User: The target is an mRNA interferase toxin of the RelE/StbE family, from a type II toxin-antitoxin system.

Target: MLIEWAPAARVQLRQITDYLSDRNPVAALELNRAIEASVLALSRRPHLYRPGRVIGTREMVVHPNYLVVYQVTDNIRVLSVVHARQRYPK

Starting antibody Fv: VH: QVQLVQSGAEVKKPGSSVKVSCKASGYGFSISTISWVRQAPGQGLEWIGGIDLLFDTTNYNAKFQGRVTITVDKSTTTAYMELSSLRSEDTAVYFCARHPLGPPDANRLVWGQGTTVTVSS VL: DIQMTQSPSSLSASVGDRVTITCKASQSLYNLLAWYQQKPGKAPKFLIYADLPDESGVPDRFSGSGSGTDFTLTISSLQPEDFATYFCQQNEGGRLTFGQGTKLEIK

Structure prediction before any mutation:
């Protein structure tokens, strides 16, 4: 299965890593690596994580503070990267 | 690949303090959470607190608030837990534990070997 | 904080038996619930997540199920090396809580 990133998810990941880069550039790199690796692993186990708050989505916890919201179609579609306590959908 | 190695056993008198170290190895230290958990003889697991290295924040179990301090030396990738005003009921094995971030291991704990702390008069 | 209520507290069973251990969370969990095996004098060892398939290095006889608040660990055919205490663990917001533990003893 291919991995597709929605533009919003790319922006959200960049915002998180930019916020961290000023304070902890090593952590920013490691978090980005961990999220990218976790997303790639979805191609082997697309239904590994629980159904999400939005019907047809799933939620992968990549850090105690961050969720990846994704959808399984013919491909894996990464819809957003959100803070675990953030309200979504809006 | 993720390993946690703790300092050796301690025998302490009531009213004193103990400081247990936990050296971490492996990837992802800077974004991990290091937790401290204890187990009294024949008892279950009790969370003491933890430090989130991504945000540099600590959380403590209210039971230990005021007696426990969790710190980290990032240059040596070593976490510390200091418990003060020791009582006999603090006799336990103290564990550090860490989330090894990455697929599919997100949210599981990898445990140190444990440090026995004995508080006796 | 989220409380984890685990039952039974102890269990005697024979080799080959099917055993079931339960945990109930005081509120629904976002993060995966984890099960740990602990042998005397040892640190807990990660076993499986609730309702996820097979982790590397874990025998097929171990399975987890459940979601939300109710979770089950099943050992389909108990072996002598399965003598241990079992714990469930949640991690919502970086604040850990554990079930009280289930001591599994062989008859």
């Amino acid at each position: 299965m291919l991995i597709e990133w929605a533009p919003a998810a790319r922006v959200q990941l960049r915002q998180i890593t930019d916020y961290l880069s000023d304070r902890n550039p090593v952590a920013a790199l490691e978090l980005n690596r961990a999220i990218e690796a976790s997303v790639l692993a979805l191609s082997r186990r697309p239904h590994l994580y629980r159904p999400g708050r939005v019907i047809g989505t799933r939620e992968m916890v990549v850090h105690p503070n961050y969720l990846v919201v994704y959808q399984v179609t013919d491909n894996i579609r990464v819809l957003s990267v959100v803070h675990a306590r953030q309200r979504y959908p809006k | 690949q993720v390993q946690l190695v703790q300092s050796g056993a301690e025998v302490k008198k009531p009213g004193s303090s103990v400081k247990v170290s936990c050296k971490a190895s492996g990837y992802g230290f800077s974004i991990s959470t290091i937790s401290w958990v204890r187990q009294a003889p024949g008892q279950g697991l009790e969370w003491i607190g933890g430090i989130d290295l991504l945000f540099d924040t600590t959380n403590y179990n209210a039971k230990f608030q005021g007696r426990v301090t969790i710190t980290v030396d990032k240059s040596t990738t070593t976490a510390y837990m200091e418990l003060s005003s020791l009582r006999s009921e603090d006799t336990a094995v103290y564990f550090c534990a860490r989330h090894p971030l990455g697929p599919p291991d997100a949210n599981r704990l990898v445990w140190g070997q444990g440090t026995t702390v004995t508080v006796s008069s | 904080d989220i409380q984890m209520t685990q039952s039974p507290s102890s269990l005697s069973a024979s080799v080959g038996d099917r055993v079931t251990i339960t945990c109930k969370a005081s509120q629904s969990l976002y993060n995966l619930l984890a099960w740990y095996q602990q042998k005397p004098g040892k640190a807990p060892k990660f076993l499986i997540y609730a309702d996820l398939p097979d982790e590397s290095g874990v025998p097929d006889r171990f399975s987890g199920s459940g979601s939300g608040t109710d979770f089950t660990l099943t050992i389909s055919s108990l072996q002598p090396e399965d003598f241990a205490t079992y714990f469930c663990q949640q991690n919502e917001g970086g604040r850990l809580t554990f079930g009280q533990g289930t001591k599994l003893e062989i008859k």

Where is the site?

Advisor: The heavy chain meets a target helix around Ala27, Glu30 and Leu31 and a strand carrying Val61 and His63, while the light chain reaches target Arg50. Numbering is sequential along each chain. All structures and outcomes here are computed, with no measurements behind them.

User: Are heavy-chain isoleucine 31 to tyrosine and light-chain glycine 94 to asparagine a predicted improvement?

Advisor: No, a step backward. Heavy-chain Ile31 rests against target Ala27, Glu30 and Leu31, and light-chain Gly94 grazes target Pro64. Either replacement might crowd the site, but the variant cannot be placed reliably. The starting design remains the parent.

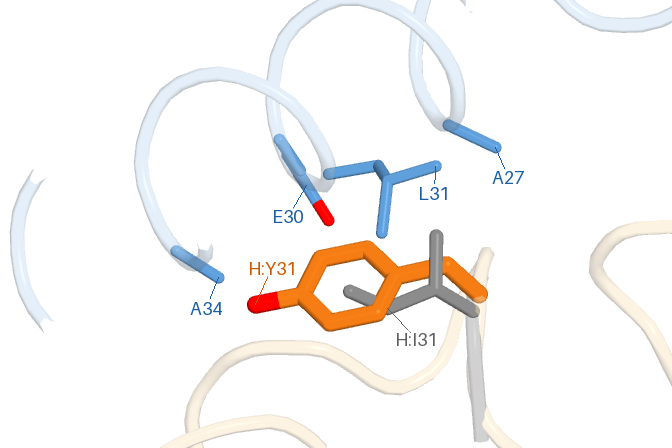
Heavy-chain isoleucine 31 (gray, old) to tyrosine (orange, new), with target Ala27, Glu30 and Leu31 (blue). The close-ups each come from a single predicted structure, whose polar contacts are dashed; the description keeps to bonds found in a majority of the models.

User: Sort heavy-chain leucine 101 to alanine plus proline 103 to alanine: stronger, weaker or unchanged?

Advisor: Predicted stronger, making it the new parent. In CDR-H3, Ala101 leaves target His63, while Ala103 meets target Tyr49 and Met60 and forms a backbone hydrogen bond to Ser38. Heavy-chain Gly102 now pairs backbones with target Val62, suggesting that a slimmer, less rigid loop approaches the strand more easily.

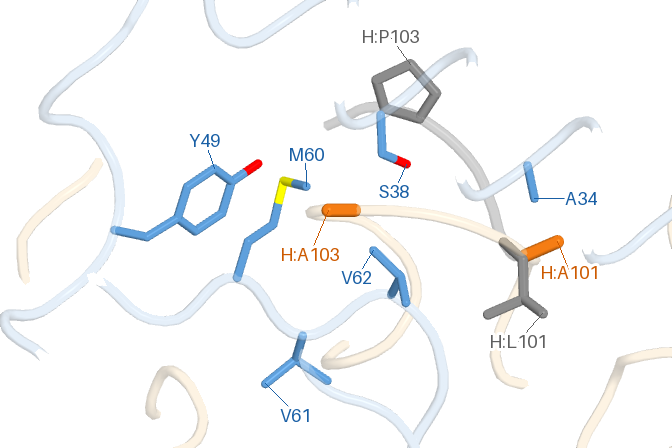
Heavy-chain leucine 101 and proline 103 to alanine near target Ser38, Tyr49 and Val62, with the old binder overlaid on the new pose.

User: Evaluate heavy-chain proline 100 to glycine with alanine 101 to phenylalanine.

Advisor: It is predicted to outperform the parent and replaces it. Heavy-chain position 100 makes no lasting contact either way, but Phe101 nestles among target Leu31, Ala34, Ile35, Val62 and His63. Covering that largely hydrophobic patch plausibly helps.

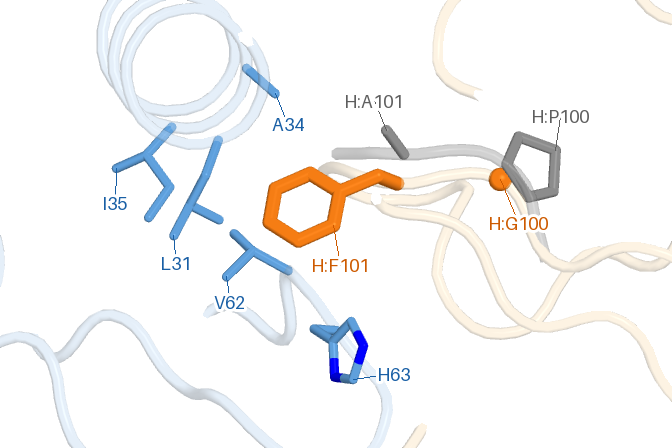
Heavy-chain proline 100 to glycine and alanine 101 to phenylalanine, near target Leu31, Ile35 and Val62.

User: Do heavy-chain phenylalanine 101 to alanine, proline 104 to leucine and asparagine 107 to leucine improve on that?

Advisor: Yes, predicted binding improves, and all three carry forward. The pose shifts: heavy-chain Ala101 keeps only target His63, and heavy-chain Leu104 lies against target Leu48, where proline merely brushed Tyr49. Heavy-chain position 107 stays out of steady contact. The leucine pairing may offset the lost ring, though no mutation is isolated.

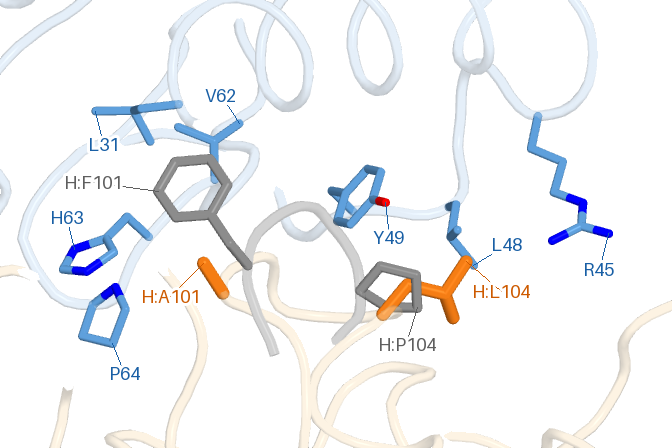
Heavy-chain phenylalanine 101 to alanine and proline 104 to leucine, near target Leu48, Tyr49 and His63.

User: Is heavy-chain alanine 101 to leucine plus alanine 103 to proline stronger, weaker or unchanged?

Advisor: Predicted much weaker, so the parent stays. Heavy-chain Leu101 trades target His63 for Ala34. Heavy-chain Pro103 touches target Val61 but loses alanine's backbone hydrogen bond to it, perhaps because proline is rigid and lacks an amide hydrogen.

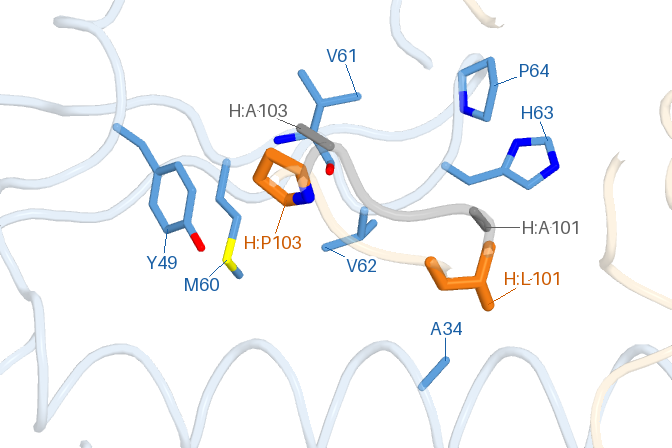
Heavy-chain alanine 101 to leucine and alanine 103 to proline, near target Ala34, Val61 and His63.

User: How does heavy-chain phenylalanine 55 to methionine with light-chain leucine 29 to arginine compare?

Advisor: It is expected to underperform and is dropped. Heavy-chain Met55 keeps target Asn65 and Tyr66 but loses Leu20 and His63, which a broad ring may span better. Light-chain position 29 loses only a faint touch on target Arg50.

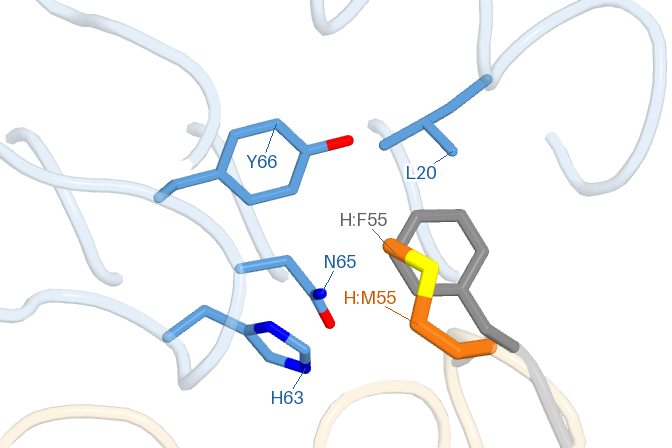
Heavy-chain phenylalanine 55 to methionine, near target Leu20, His63, Asn65 and Tyr66.

User: Is heavy-chain glycine 102 to tryptophan with light-chain leucine 52 to glutamate an improvement?

Advisor: No, a large predicted setback. Heavy-chain Trp102 keeps the backbone bond to target Val62. Light-chain Glu52 gains a salt bridge to target Arg45, but both it and light-chain Tyr30 lose target Leu48. Uncovering that hydrophobic residue may cost more than the charge pair returns.

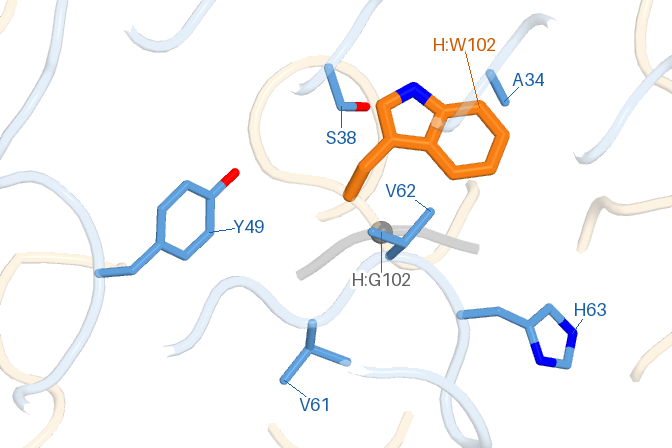
Heavy-chain glycine 102 to tryptophan, near target Ala34 and Val62.

User: Classify heavy-chain phenylalanine 55 to leucine, alanine 101 to leucine and alanine 103 to proline.

Advisor: Predicted much weaker, with no dependable pose. It repeats the unfavorable CDR-H3 pair and removes the ring contacting target Leu20 and Tyr66, so the cost of heavy-chain Leu55 itself is unknown.

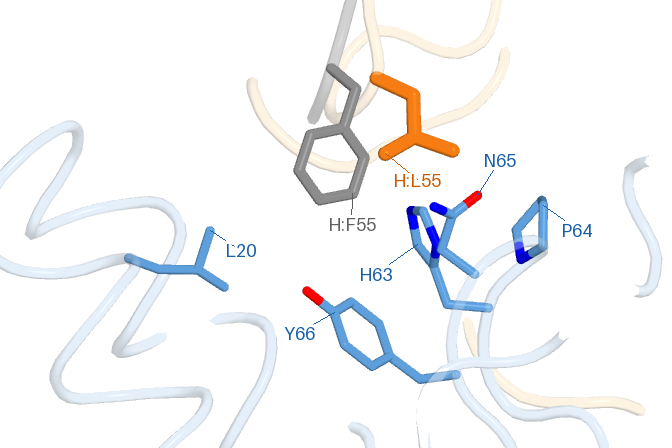
Heavy-chain phenylalanine 55 to leucine, near target Leu20, His63 and Tyr66.

User: Evaluate light-chain asparagine 31 to tyrosine with glutamate 55 to glutamine.

Advisor: It is predicted to fall far below the parent. Light-chain Asn31 hydrogen-bonds to the backbone of target Leu48; tyrosine bonds to Pro64 instead, in a shifted pose. Neutral glutamine forfeits the salt bridge with target Arg45, and heavy-chain Ala103 loses its bond to target Val61. Each loss could contribute.

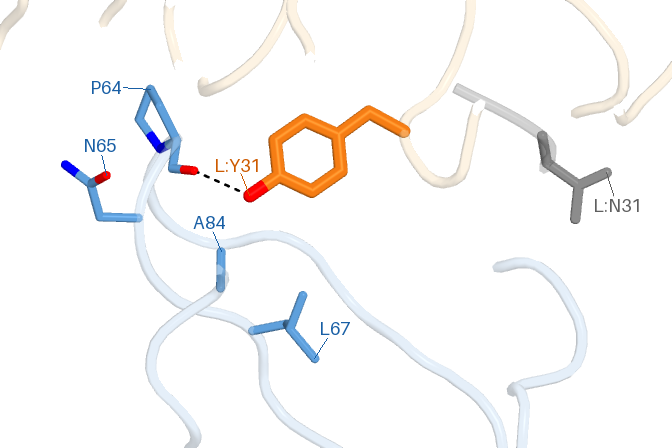
Light-chain asparagine 31 to tyrosine near target Pro64 and Ala84, with the old binder overlaid on the new pose.

User: Do heavy-chain glycine 28 to arginine and leucine 54 to tyrosine help?

Advisor: No, modelled binding is far worse. In the parent, heavy-chain Gly28 skims target Glu30, and heavy-chain Leu54 fits against target Leu20 and His63. The replacements may be too bulky, but no reliable pose shows this.

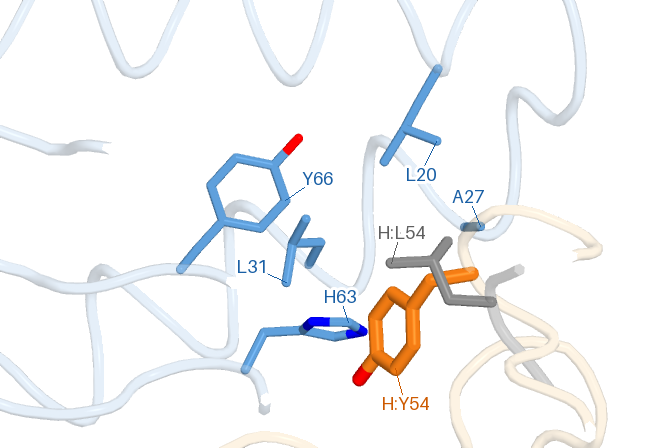
Heavy-chain leucine 54 to tyrosine, near target Leu20, Leu31 and His63.

User: Stronger, weaker or unchanged for heavy-chain glycine 28 to tyrosine plus leucine 54 to aspartate?

Advisor: Predicted much weaker, again with uncertain placement. A charge would poorly suit hydrophobic target Leu20, though this step and the previous one also share the loss of glycine.

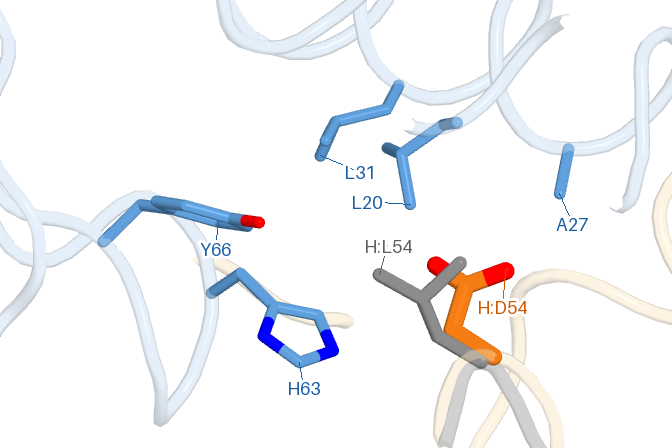
Heavy-chain leucine 54 to aspartate near target Leu20 and His63, with the variant overlaid on the parent's pose.

User: Assess heavy-chain isoleucine 31 to phenylalanine with alanine 103 to tryptophan.

Advisor: It is expected to underperform badly. The pose shifts, with heavy-chain Phe31 exchanging target Ala27 for Ala34 and heavy-chain Trp103 reaching target Leu48. The backbone bonds to target Val61 and Val62 both disappear, suggesting that the added bulk displaces CDR-H3.

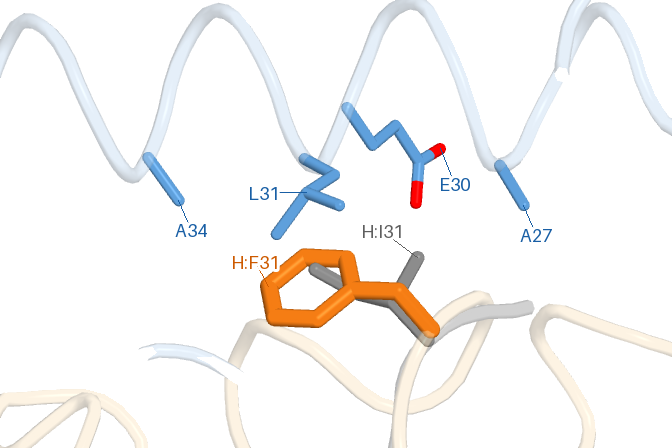
Heavy-chain isoleucine 31 to phenylalanine, near target Ala27, Glu30, Leu31 and Ala34.

User: Is heavy-chain leucine 104 to proline, with light-chain glutamate 55 to alanine and glycine 93 to alanine, an improvement?

Advisor: No, a predicted step backward. In a shifted pose, heavy-chain Pro104 swaps target Leu48 for Tyr49, and light-chain Ala55 cannot form the bridge to target Arg45. Light-chain Ala93 gains target Arg85, apparently too little compensation.

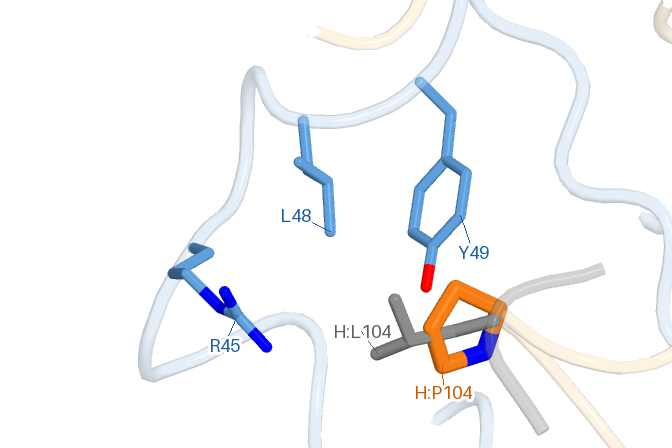
Heavy-chain leucine 104 to proline, near target Arg45, Leu48 and Tyr49.

User: Where does heavy-chain phenylalanine 29 to glutamine plus alanine 101 to asparagine fall?

Advisor: Among the weaker predicted binders. Heavy-chain Asn101 still touches target His63, and heavy-chain position 29 loses only a glancing contact with target Glu30. Nearby packing rearranges, but the contacts offer no clear explanation.

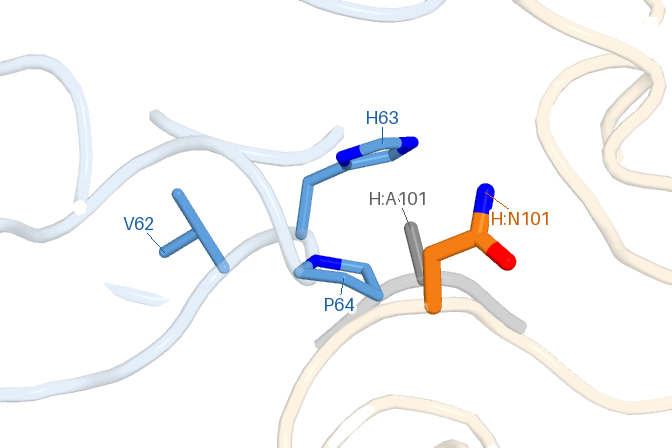
Heavy-chain alanine 101 to asparagine, near target Val62, His63 and Pro64.

User: Evaluate heavy-chain aspartate 52 to serine and alanine 101 to leucine, with light-chain glycine 93 to alanine.

Advisor: It is predicted to trail the parent by a wide margin. Heavy-chain Ser52 loses aspartate's hydrogen bond to target His63, which heavy-chain Leu101 only grazes. Light-chain Ala93 makes no lasting contact. A looser hold on that histidine is a plausible cause.

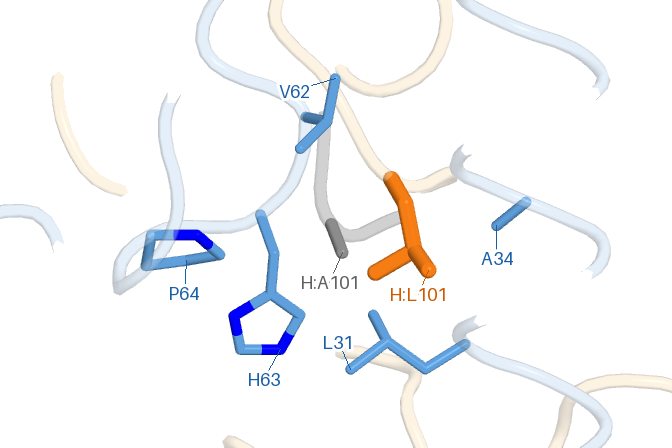
Heavy-chain alanine 101 to leucine, near target Ala34, Val62 and His63.

User: Which design is best overall?

Advisor: The parent from step four, carrying heavy-chain Gly100, Ala101, Ala103, Leu104 and Leu107. Its predicted binding is far better than the start's, with moderate confidence in the interface.

Its sequence: VH: QVQLVQSGAEVKKPGSSVKVSCKASGYGFSISTISWVRQAPGQGLEWIGGIDLLFDTTNYNAKFQGRVTITVDKSTTTAYMELSSLRSEDTAVYFCARHGAGALDALRLVWGQGTTVTVSS VL: DIQMTQSPSSLSASVGDRVTITCKASQSLYNLLAWYQQKPGKAPKFLIYADLPDESGVPDRFSGSGSGTDFTLTISSLQPEDFATYFCQQNEGGRLTFGQGTKLEIK

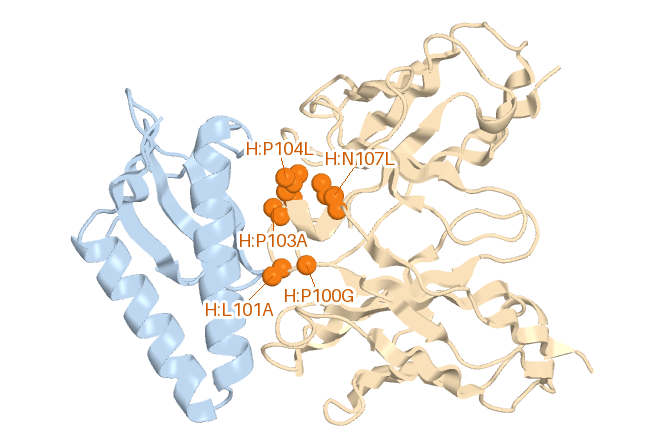
The final complex, with the target pale blue, the binder pale orange and the changed side chains as orange spheres.

User: What does this target want from a binder?

Advisor: The predictions favor a CDR-H3 whose small Gly102 and Ala103 pair backbones with target Val62 and Val61. They also favor hydrophobic cover: heavy-chain Ile31 on the target helix, heavy-chain Leu54 and Phe55 around target Leu20 and His63, and heavy-chain Leu104 with light-chain Tyr30 and Leu52 around target Leu48.

Polar partners complete the modelled interface. Heavy-chain Asp52 bonds to target His63, light-chain Asn31 bonds to the backbone of target Leu48, and light-chain Glu55 and Glu92 bridge to target Arg45 and Arg50.

Heavy-chain position 101 accepts alanine or phenylalanine, depending on context. The predictions disfavor leucine there, proline or tryptophan at heavy-chain 103, aromatic rings at heavy-chain 31, and removing the charge at light-chain 55. Because every step combines mutations, these individual preferences remain inferences.